User: The target is an Arm DNA-binding domain-containing protein from Flavobacteriaceae.

Target sequence: MLESSFGLGFFLKRPKIESKEWIVYFRITVDGIRKESSTKRKWDNTRWDQRFERAVGSKEDAKSLNFFLDSLTLKINEIKTEMMYSGKTITAEKIMDEVLG

Starting antibody Fv, numbered sequentially along each chain: VH: QVQLQQSGPELVRPGVSVKISCKGSGYTFTLYNMHWVKQSHAESLEWIGVIKLVDLSVNYNQKFKDKATMTVDISSSTAYLELARLTSEDSAIYYCARSRLLRRYLNYWGQGTLVTVSS VL: DIVMTQTPKFLLVSAGDKVTITCKASQSVVIILTWYQQKPGQSPKLLIYYAALQAAGVPDRFTGSGYGTDFTFTISTVQAEDLAVYFCQQSNSSPYTFGGGTKVEIK

The predicted pose of the binder on its target:
Amino acid sequence: MLESSFGLGFFLKRPKIESKEWIVYFRITVDGIRKESSTKRKWDNTRWDQRFERAVGSKEDAKSLNFFLDSLTLKINEIKTEMMYSGKTITAEKIMDEVLG
Amino acid sequence: QVQLQQSGPELVRPGVSVKISCKGSGYTFTLYNMHWVKQSHAESLEWIGVIKLVDLSVNYNQKFKDKATMTVDISSSTAYLELARLTSEDSAIYYCARSRLLRRYLNYWGQGTLVTVSS
Amino acid sequence: DIVMTQTPKFLLVSAGDKVTITCKASQSVVIILTWYQQKPGQSPKLLIYYAALQAAGVPDRFTGSGYGTDFTFTISTVQAEDLAVYFCQQSNSSPYTFGGGTKVEIK
């Protein structure tokens, strides 16, 4: 039995109207199928490190964003684990629906 | 629609036991944990414990281990809290509240059951 | 047991004011910190879980932040309907414990 692949990533999306603050998004990938959604959080793209998928620096606003991303990671991993316990097929769409829902 | 319907108010004498119920509907009962919470005053909430419906294991707040017994009847989707040897200190509102299997927050609460121990 | 110290105990504010409530844990609860609202005559209602995540249907004016021992709950522009007692709860360690509550009243 092949184990499903799972990925979670965070990234900034450039807004259509020019702004110093971009929008923080997350992406769930299961077996190569991607689903993305906005966190509705804005962040200065010059203070973001895409290799670590986190805000840079030790200021309180950067720490707060990174803690929020950690909270969201915990929620998504719990949803995935709960689906595995129930024996349900795990898809990016199902996880995203539960996260947003 | 999710509902946690608790049994009605109890007026009891000291030394008696009481058993209150919490019937869950509108969700898959066995995919959740059932918690009980005591509210003695508007600003005093105490966690009594949790019963996990996946394996029926219990975890009590040590403060309540000799006072409270949590049980469940899966066939009726009903959780129970039994309070033994009641004293005036046990007068309070008692809530049932649920959490999802691995999640550690109480996402829905019953309406509460008032227990009054008269002297 | 982890003691949750919630401040202030009372807030009397005007509609439109920013409300800030803090909880300090006697030891780290990581991010497993929840905020509940209890309106008069009602049971508690989940607002914020895992320090910063809004429950479904909760208005955007309610936010939370924090990690470890220091947590903050904010109502950005308080409304008359926000009259309630607010509680934090840690559920990182058994027994789960609540803060002493903050009563918010609107002038």

Reply: All structures and outcomes here are computed by a prediction model, so real binding may differ.

User: What happens with heavy-chain R103K + light-chain Y49H + light-chain L53P?

Reply: Arg103 forms salt bridges with target Glu82 and Glu98, Tyr49 hydrogen-bonds to target Lys75, and Leu53 nestles among target Phe68, Ser71, Leu72 and Lys75. The variant comes out far behind in the prediction, with no reliable placement on the target. Lysine may not bridge the acids as arginine does, and proline may distort light-chain CDR2, but the effects cannot be separated.

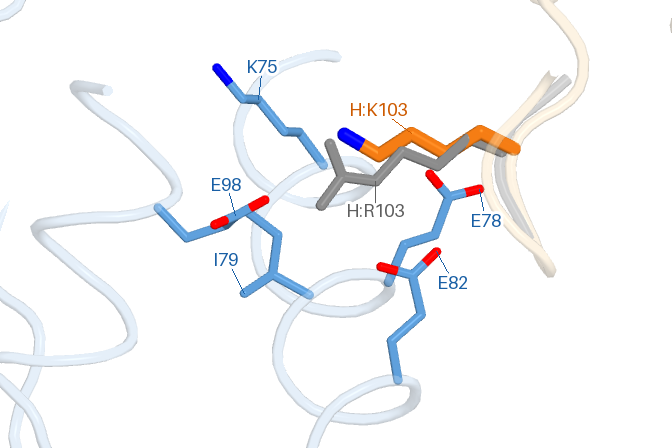
Heavy-chain R103K overlaid on the parent pose near target Glu82 and Glu98, with the old side chain gray, the new one orange and target residues blue. Here and below, any dashes link polar atoms that lie close in one sampled model; only those that persist from model to model count as bonds in the text.

User: And heavy-chain R103N + light-chain Y50N?

Reply: Arg103 pairs with the target's acids, while Tyr50 lies against target Leu74 and Glu78 and hydrogen-bonds to target Glu78 and Ser71. The prediction puts this variant far behind, and its docking is uncertain. Short, neutral asparagines probably replace neither the charge nor the broad ring.

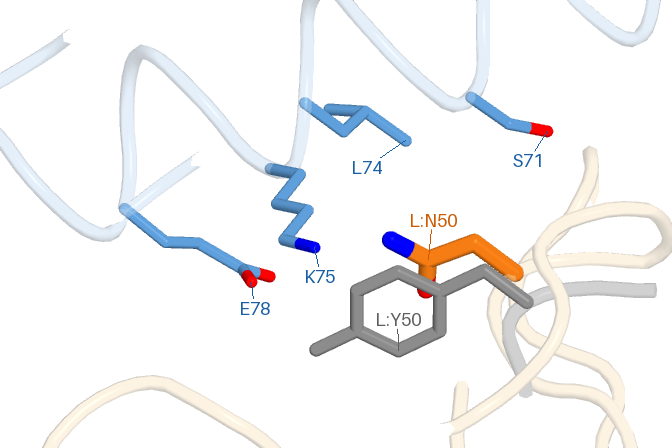
Light-chain Y50N with target Ser71, Leu74, Lys75 and Glu78.

User: What about heavy-chain L101V + light-chain Y50F?

Reply: Leu101 rests on target Glu82 and Tyr85, and Tyr50 offers its hydroxyl to target Glu78. This one comes out behind. Val101 only grazes target Glu82. Phe50 keeps the backbone hydrogen bond to target Ser71 and lies against target Leu74 and Lys75, but loses the bond to Glu78. Either the shorter reach or the missing hydroxyl could be responsible.

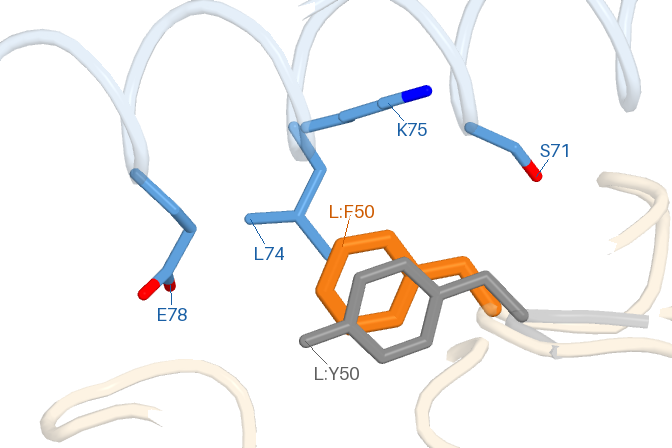
Light-chain Y50F with target Ser71, Leu74, Lys75 and Glu78.

User: How does heavy-chain R100T + heavy-chain L101M + light-chain I31N fare?

Reply: Arg100 has a salt bridge to target Glu82, Leu101 meets target Glu82 and Tyr85, and Ile31 covers target Ser71 and Leu74. The variant falls far behind, and no dependable complex emerges. Polar asparagine may be a poor partner for target Leu74, though the heavy-chain changes could also contribute.

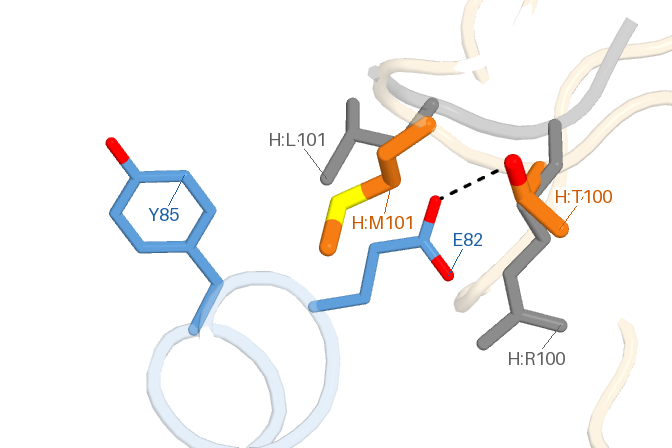
Heavy-chain L101M + R100T with target Glu82 and Tyr85.

User: What does heavy-chain R100Q + heavy-chain R103E + light-chain I31R do?

Reply: Both arginines pair with target Glu82, Arg103 also reaches target Glu98, and Ile31 touches target Ser71 and Leu74. It lands far behind in the prediction, without a settled binding mode. Glu103 would bring negative charge to an acidic patch, making repulsion a plausible cause.

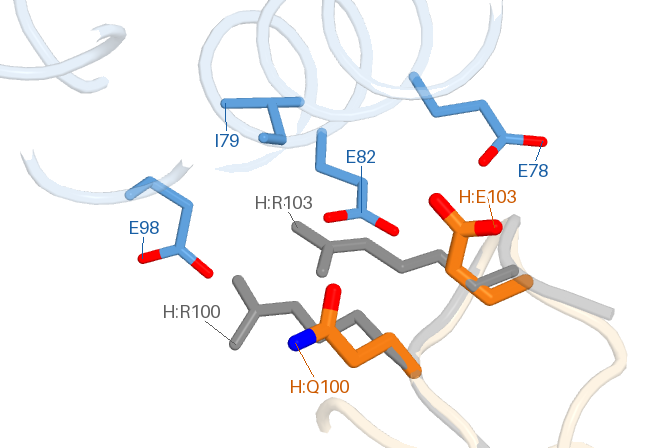
Heavy-chain R103E + R100Q overlaid on the parent pose near target Glu78, Glu82 and Glu98.

User: What of Y49A + A52S + L53S, all light-chain changes?

Reply: Tyr49 contacts target Lys75, Ala52 touches target Phe68, and Leu53 sits by target Phe68 and Leu72. The result is far behind the parent sequence, with no trustworthy pose. Small, polar serines probably cover this hydrophobic patch poorly.

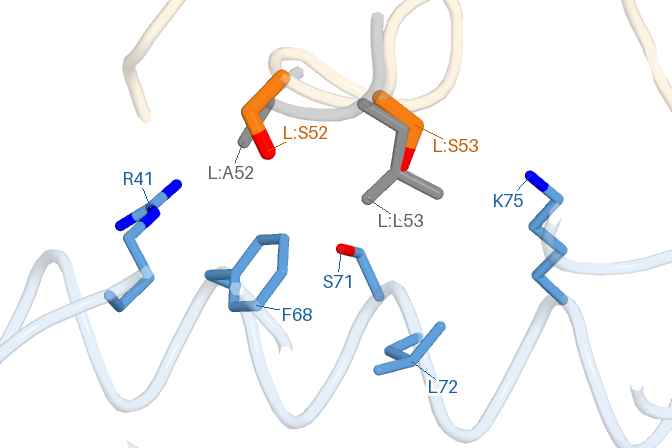
Light-chain L53S + A52S with target Phe68, Ser71, Leu72 and Lys75.

User: And light-chain I32L + L53Y?

Reply: Ile32 only brushes target Leu74, whereas Leu53 fits among target Phe68, Ser71, Leu72 and Lys75. This pair comes out far behind, and the model cannot place it with confidence. Tyrosine may be too bulky for leucine's spot, or Leu32 may alter the shape of its loop.

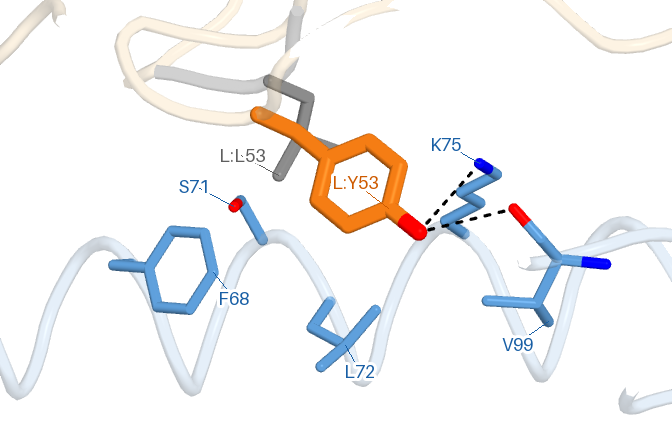
Light-chain L53Y with target Phe68, Ser71, Leu72 and Lys75.

User: Where does heavy-chain R100N + heavy-chain L102T + light-chain I31A land?

Reply: Arg100 pairs with target Glu82. Leu102 lies against target Thr81 and Glu82, with a backbone hydrogen bond to the latter, and Ile31 covers target Ser71 and Leu74. The prediction leaves the variant far behind.

Asn100 hardly reaches target Glu82, Thr102 keeps only its packing against that residue, and Ala31 just skims target Ser71. Light-chain Tyr50 gains contact with target Lys75, but the smaller side chains likely give up too much surface.

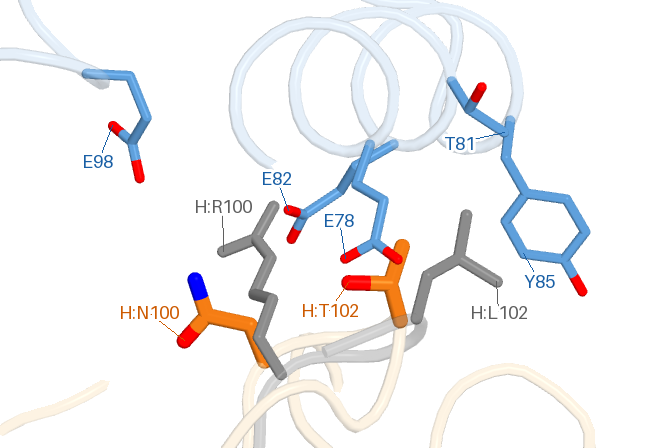
Heavy-chain L102T + R100N with target Thr81, Glu82 and Glu98.

User: How about heavy-chain R100N + light-chain I31Q + light-chain L53Y?

Reply: Arg100 pairs with target Glu82, and Ile31 and Leu53 sit along the target helix around Ser71. The variant comes out behind, and it docks differently.

Asn100 has no lasting contact. Gln31 meets target Phe52, both Gln31 and Tyr53 hydrogen-bond to the backbone of target Gly57, and Tyr53 also touches target Ser58 and Lys63 and hydrogen-bonds to target Asn66. The shift suggests that these side chains suit the original site poorly.

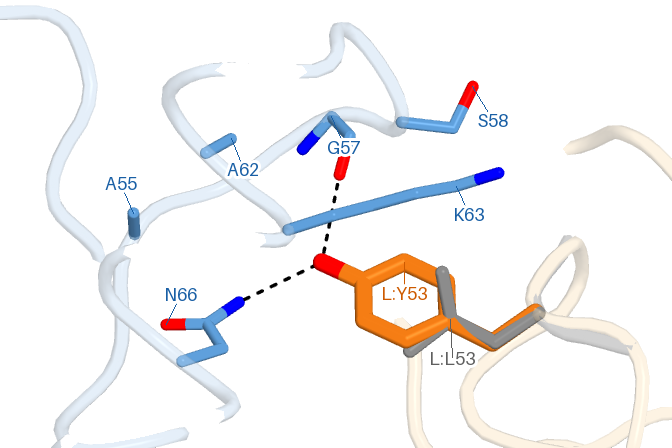
Light-chain L53Y, with the parent laid onto the variant's pose, near target Gly57, Ser58, Lys63 and Asn66.

User: What follows from heavy-chain R100P + light-chain Y49G + light-chain Y50M?

Reply: Arg100 engages target Glu82, Tyr49 target Lys75, and Tyr50 target Ser71, Leu74 and Glu78. This variant trails far behind and has no well-defined placement. Methionine lacks the hydroxyl that bonds to target Glu78, and proline and glycine may disturb the backbone.

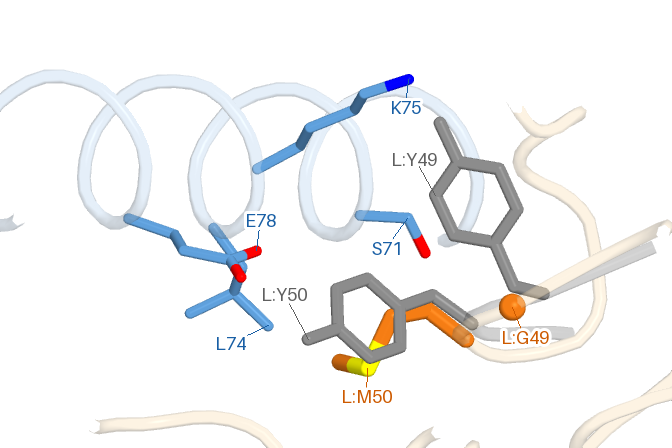
Light-chain Y50M + Y49G with target Ser71, Leu74, Lys75 and Glu78.

User: And light-chain Y50D + L53T?

Reply: Tyr50 hydrogen-bonds to target Glu78, and Leu53 leans on target Phe68 and Leu72. The pair ends up far behind in the prediction, its pose unresolved. Aspartate could repel target Glu78, while threonine offers less hydrophobic surface than leucine.

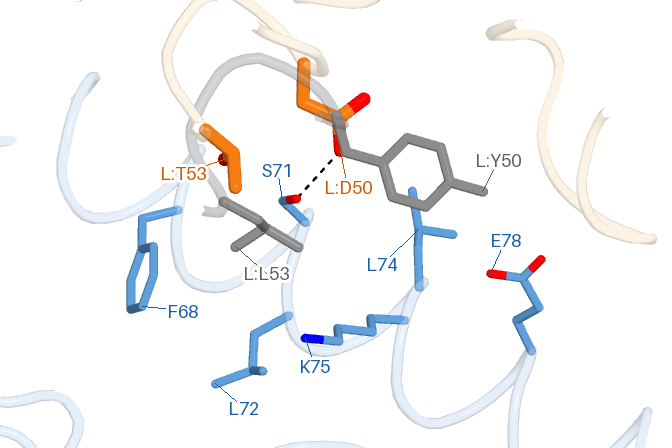
Light-chain L53T + Y50D with target Phe68, Leu72, Leu74 and Glu78.

User: What about heavy-chain R100L + light-chain Y49E + light-chain Y50R?

Reply: Arg100 pairs with target Glu82, Tyr49 bonds to target Lys75, and Tyr50 spans target Leu74 and Glu78. The variant comes out far behind, with no convincing complex. The new charges look complementary to target Lys75 and Glu78, but charge matching may not make up for losing Tyr50's ring.

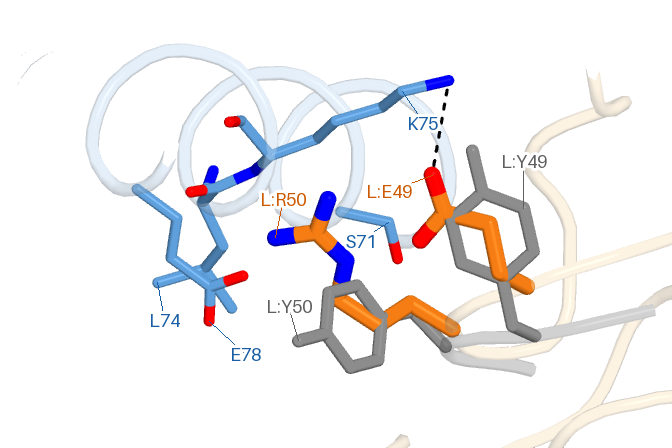
Light-chain Y50R + Y49E with target Leu74, Lys75 and Glu78.

User: How does heavy-chain S99N + heavy-chain L101M + light-chain I31D do?

Reply: Ser99 has no regular target contact, Leu101 rests on target Glu82 and Tyr85, and Ile31 on target Ser71 and Leu74. The prediction places it far behind and gives no reliable pose. A charge beside target Leu74 may be costly, although L101M also appears in an earlier variant that falls behind.

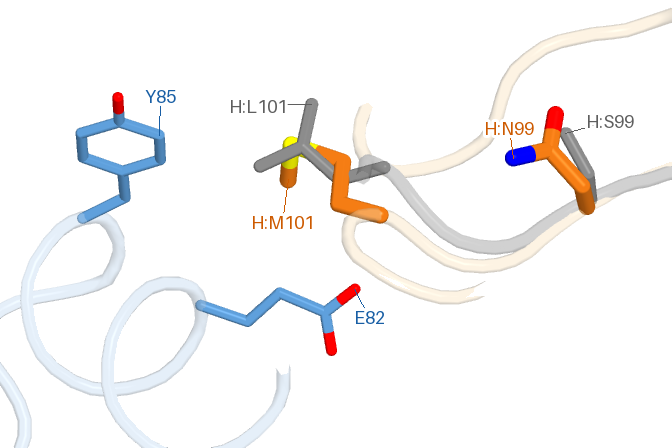
Heavy-chain L101M + S99N overlaid on the parent pose near target Glu82 and Tyr85.

User: What happens with V58T + R100H + L102F, all heavy-chain changes?

Reply: Val58 makes no consistent target contact, Arg100 pairs with target Glu82, and Leu102 lies against target Thr81 and Glu82. This variant comes out ahead in the prediction and becomes the parent sequence.

Thr58 still has no lasting contact, and His100 only brushes target Glu82 and Glu98. Phe102 keeps the backbone hydrogen bond and extends its packing to target Glu78 and Tyr85. Heavy-chain Arg103 adds a backbone hydrogen bond to target Glu82 and packs against target Glu98. The loop may sit more snugly, though no single change can take the credit. Arg100's salt bridge appears dispensable here.

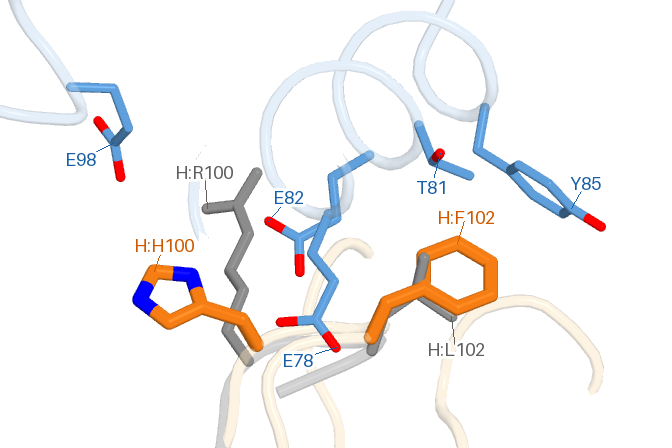
Heavy-chain L102F + R100H with target Glu78, Thr81, Glu82, Tyr85 and Glu98.

User: And heavy-chain R103V + light-chain I32V?

Reply: Arg103 now lies against target Glu78 and Ile79 as well as bridging to target Glu82 and Glu98, while Ile32 skims target Leu74. The variant drops far behind the new parent sequence, with its docking in doubt. Valine's lack of charge and reach at 103 is the likelier cause.

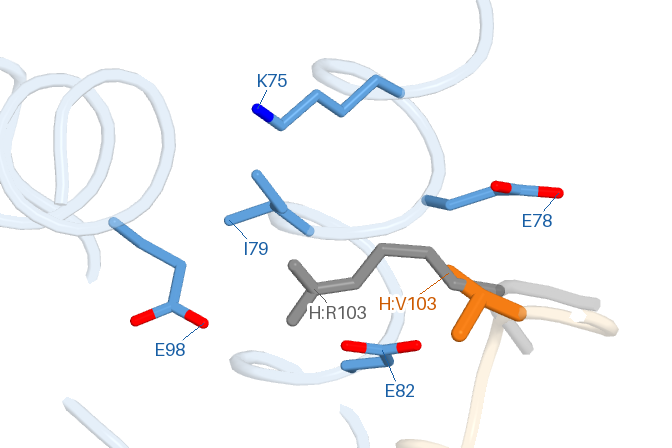
Heavy-chain R103V overlaid on the parent pose near target Glu78, Ile79, Glu82 and Glu98.

User: What about heavy-chain H100R + heavy-chain R103K + light-chain L53P?

Reply: His100 lightly touches target Glu82 and Glu98, Arg103 forms salt bridges with both, and Leu53 sits by target Phe68 and Leu72. It comes out far behind, with no dependable placement. Restoring Arg100 does not offset R103K + L53P, and since those changes again occur together, either could be the problem.

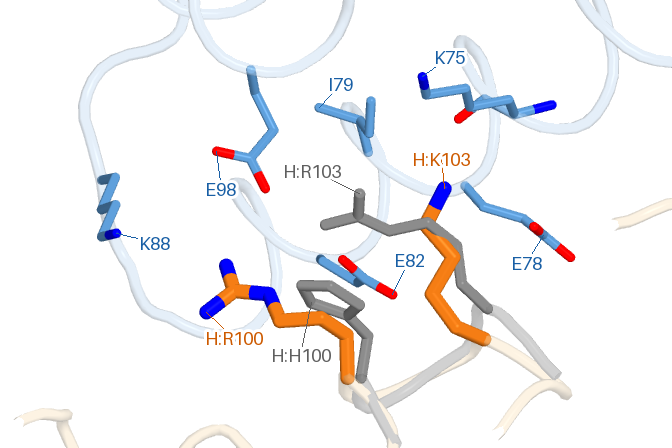
Heavy-chain R103K + H100R overlaid on the parent pose near target Glu78, Glu82 and Glu98.

User: How does heavy-chain F102L + light-chain Y49T fare?

Reply: Phe102 lies across target Glu78, Thr81, Glu82 and Tyr85, and Tyr49 packs against and hydrogen-bonds to target Lys75. The prediction puts this variant ahead, so it becomes the parent sequence.

Leu102 keeps phenylalanine's contacts except target Tyr85, and Thr49 has no sustained contact. Light-chain Tyr50 gains packing on target Ser71, light-chain Ala56 reaches target Gly101, and heavy-chain Leu101 loses target Glu82. A smaller residue at 49 may let the light chain settle differently, but the contacts do not clearly explain the gain.

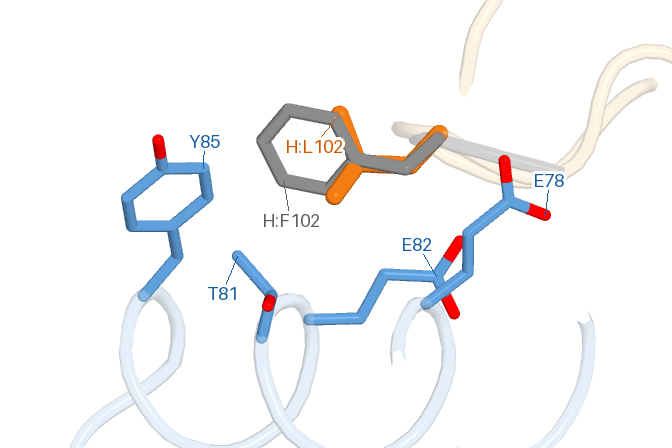
Heavy-chain F102L with target Glu78, Thr81, Glu82 and Tyr85.

User: Which design is best overall, and what does this target want?

Reply: That last variant is best, far ahead of the start and with a confidently predicted interface. It carries heavy-chain V58T + heavy-chain R100H + light-chain Y49T, with heavy-chain 102 back to leucine.

Final sequence: VH: QVQLQQSGPELVRPGVSVKISCKGSGYTFTLYNMHWVKQSHAESLEWIGVIKLVDLSTNYNQKFKDKATMTVDISSSTAYLELARLTSEDSAIYYCARSHLLRRYLNYWGQGTLVTVSS VL: DIVMTQTPKFLLVSAGDKVTITCKASQSVVIILTWYQQKPGQSPKLLITYAALQAAGVPDRFTGSGYGTDFTFTISTVQAEDLAVYFCQQSNSSPYTFGGGTKVEIK

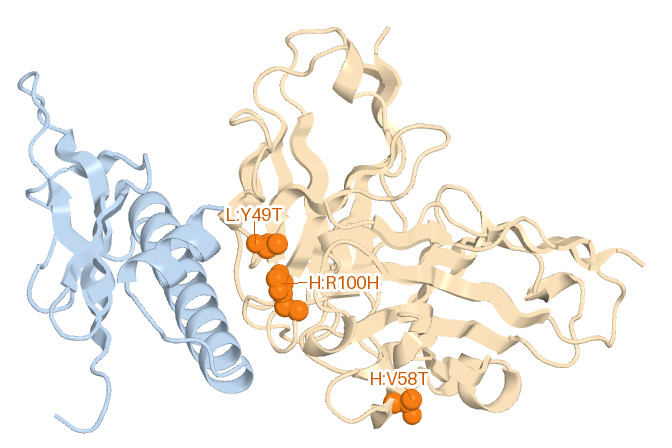
The final complex, with the target pale blue, the binder pale orange and side chains that differ from the start as orange spheres.

On the heavy chain, the predictions favor Arg103, whose long, positive side chain reaches target Glu82 and Glu98. Beside it they favor leucine at 101 against target Tyr85, and leucine or phenylalanine at 102 across target Glu78, Thr81 and Glu82.

On the light chain, they favor Tyr50, with its ring on target Leu74 and its hydroxyl at target Glu78. Aliphatic side chains suit the hydrophobic spots: Ile31 by target Leu74, and Leu53 by target Phe68 and Leu72. Tyr67 also rests on target Phe67, though no variant tests it. Neither the salt bridge from heavy-chain 100 nor the hydrogen bond from light-chain 49 appears necessary.

Because the changes come in groups, each warning is an inference. The predictions disfavor replacing heavy-chain Arg103, even with lysine, or light-chain Tyr50, even with phenylalanine. They also argue against acids facing the target's glutamates, polar or tiny residues at light-chain 31, and proline, tyrosine or small polar residues at light-chain 53.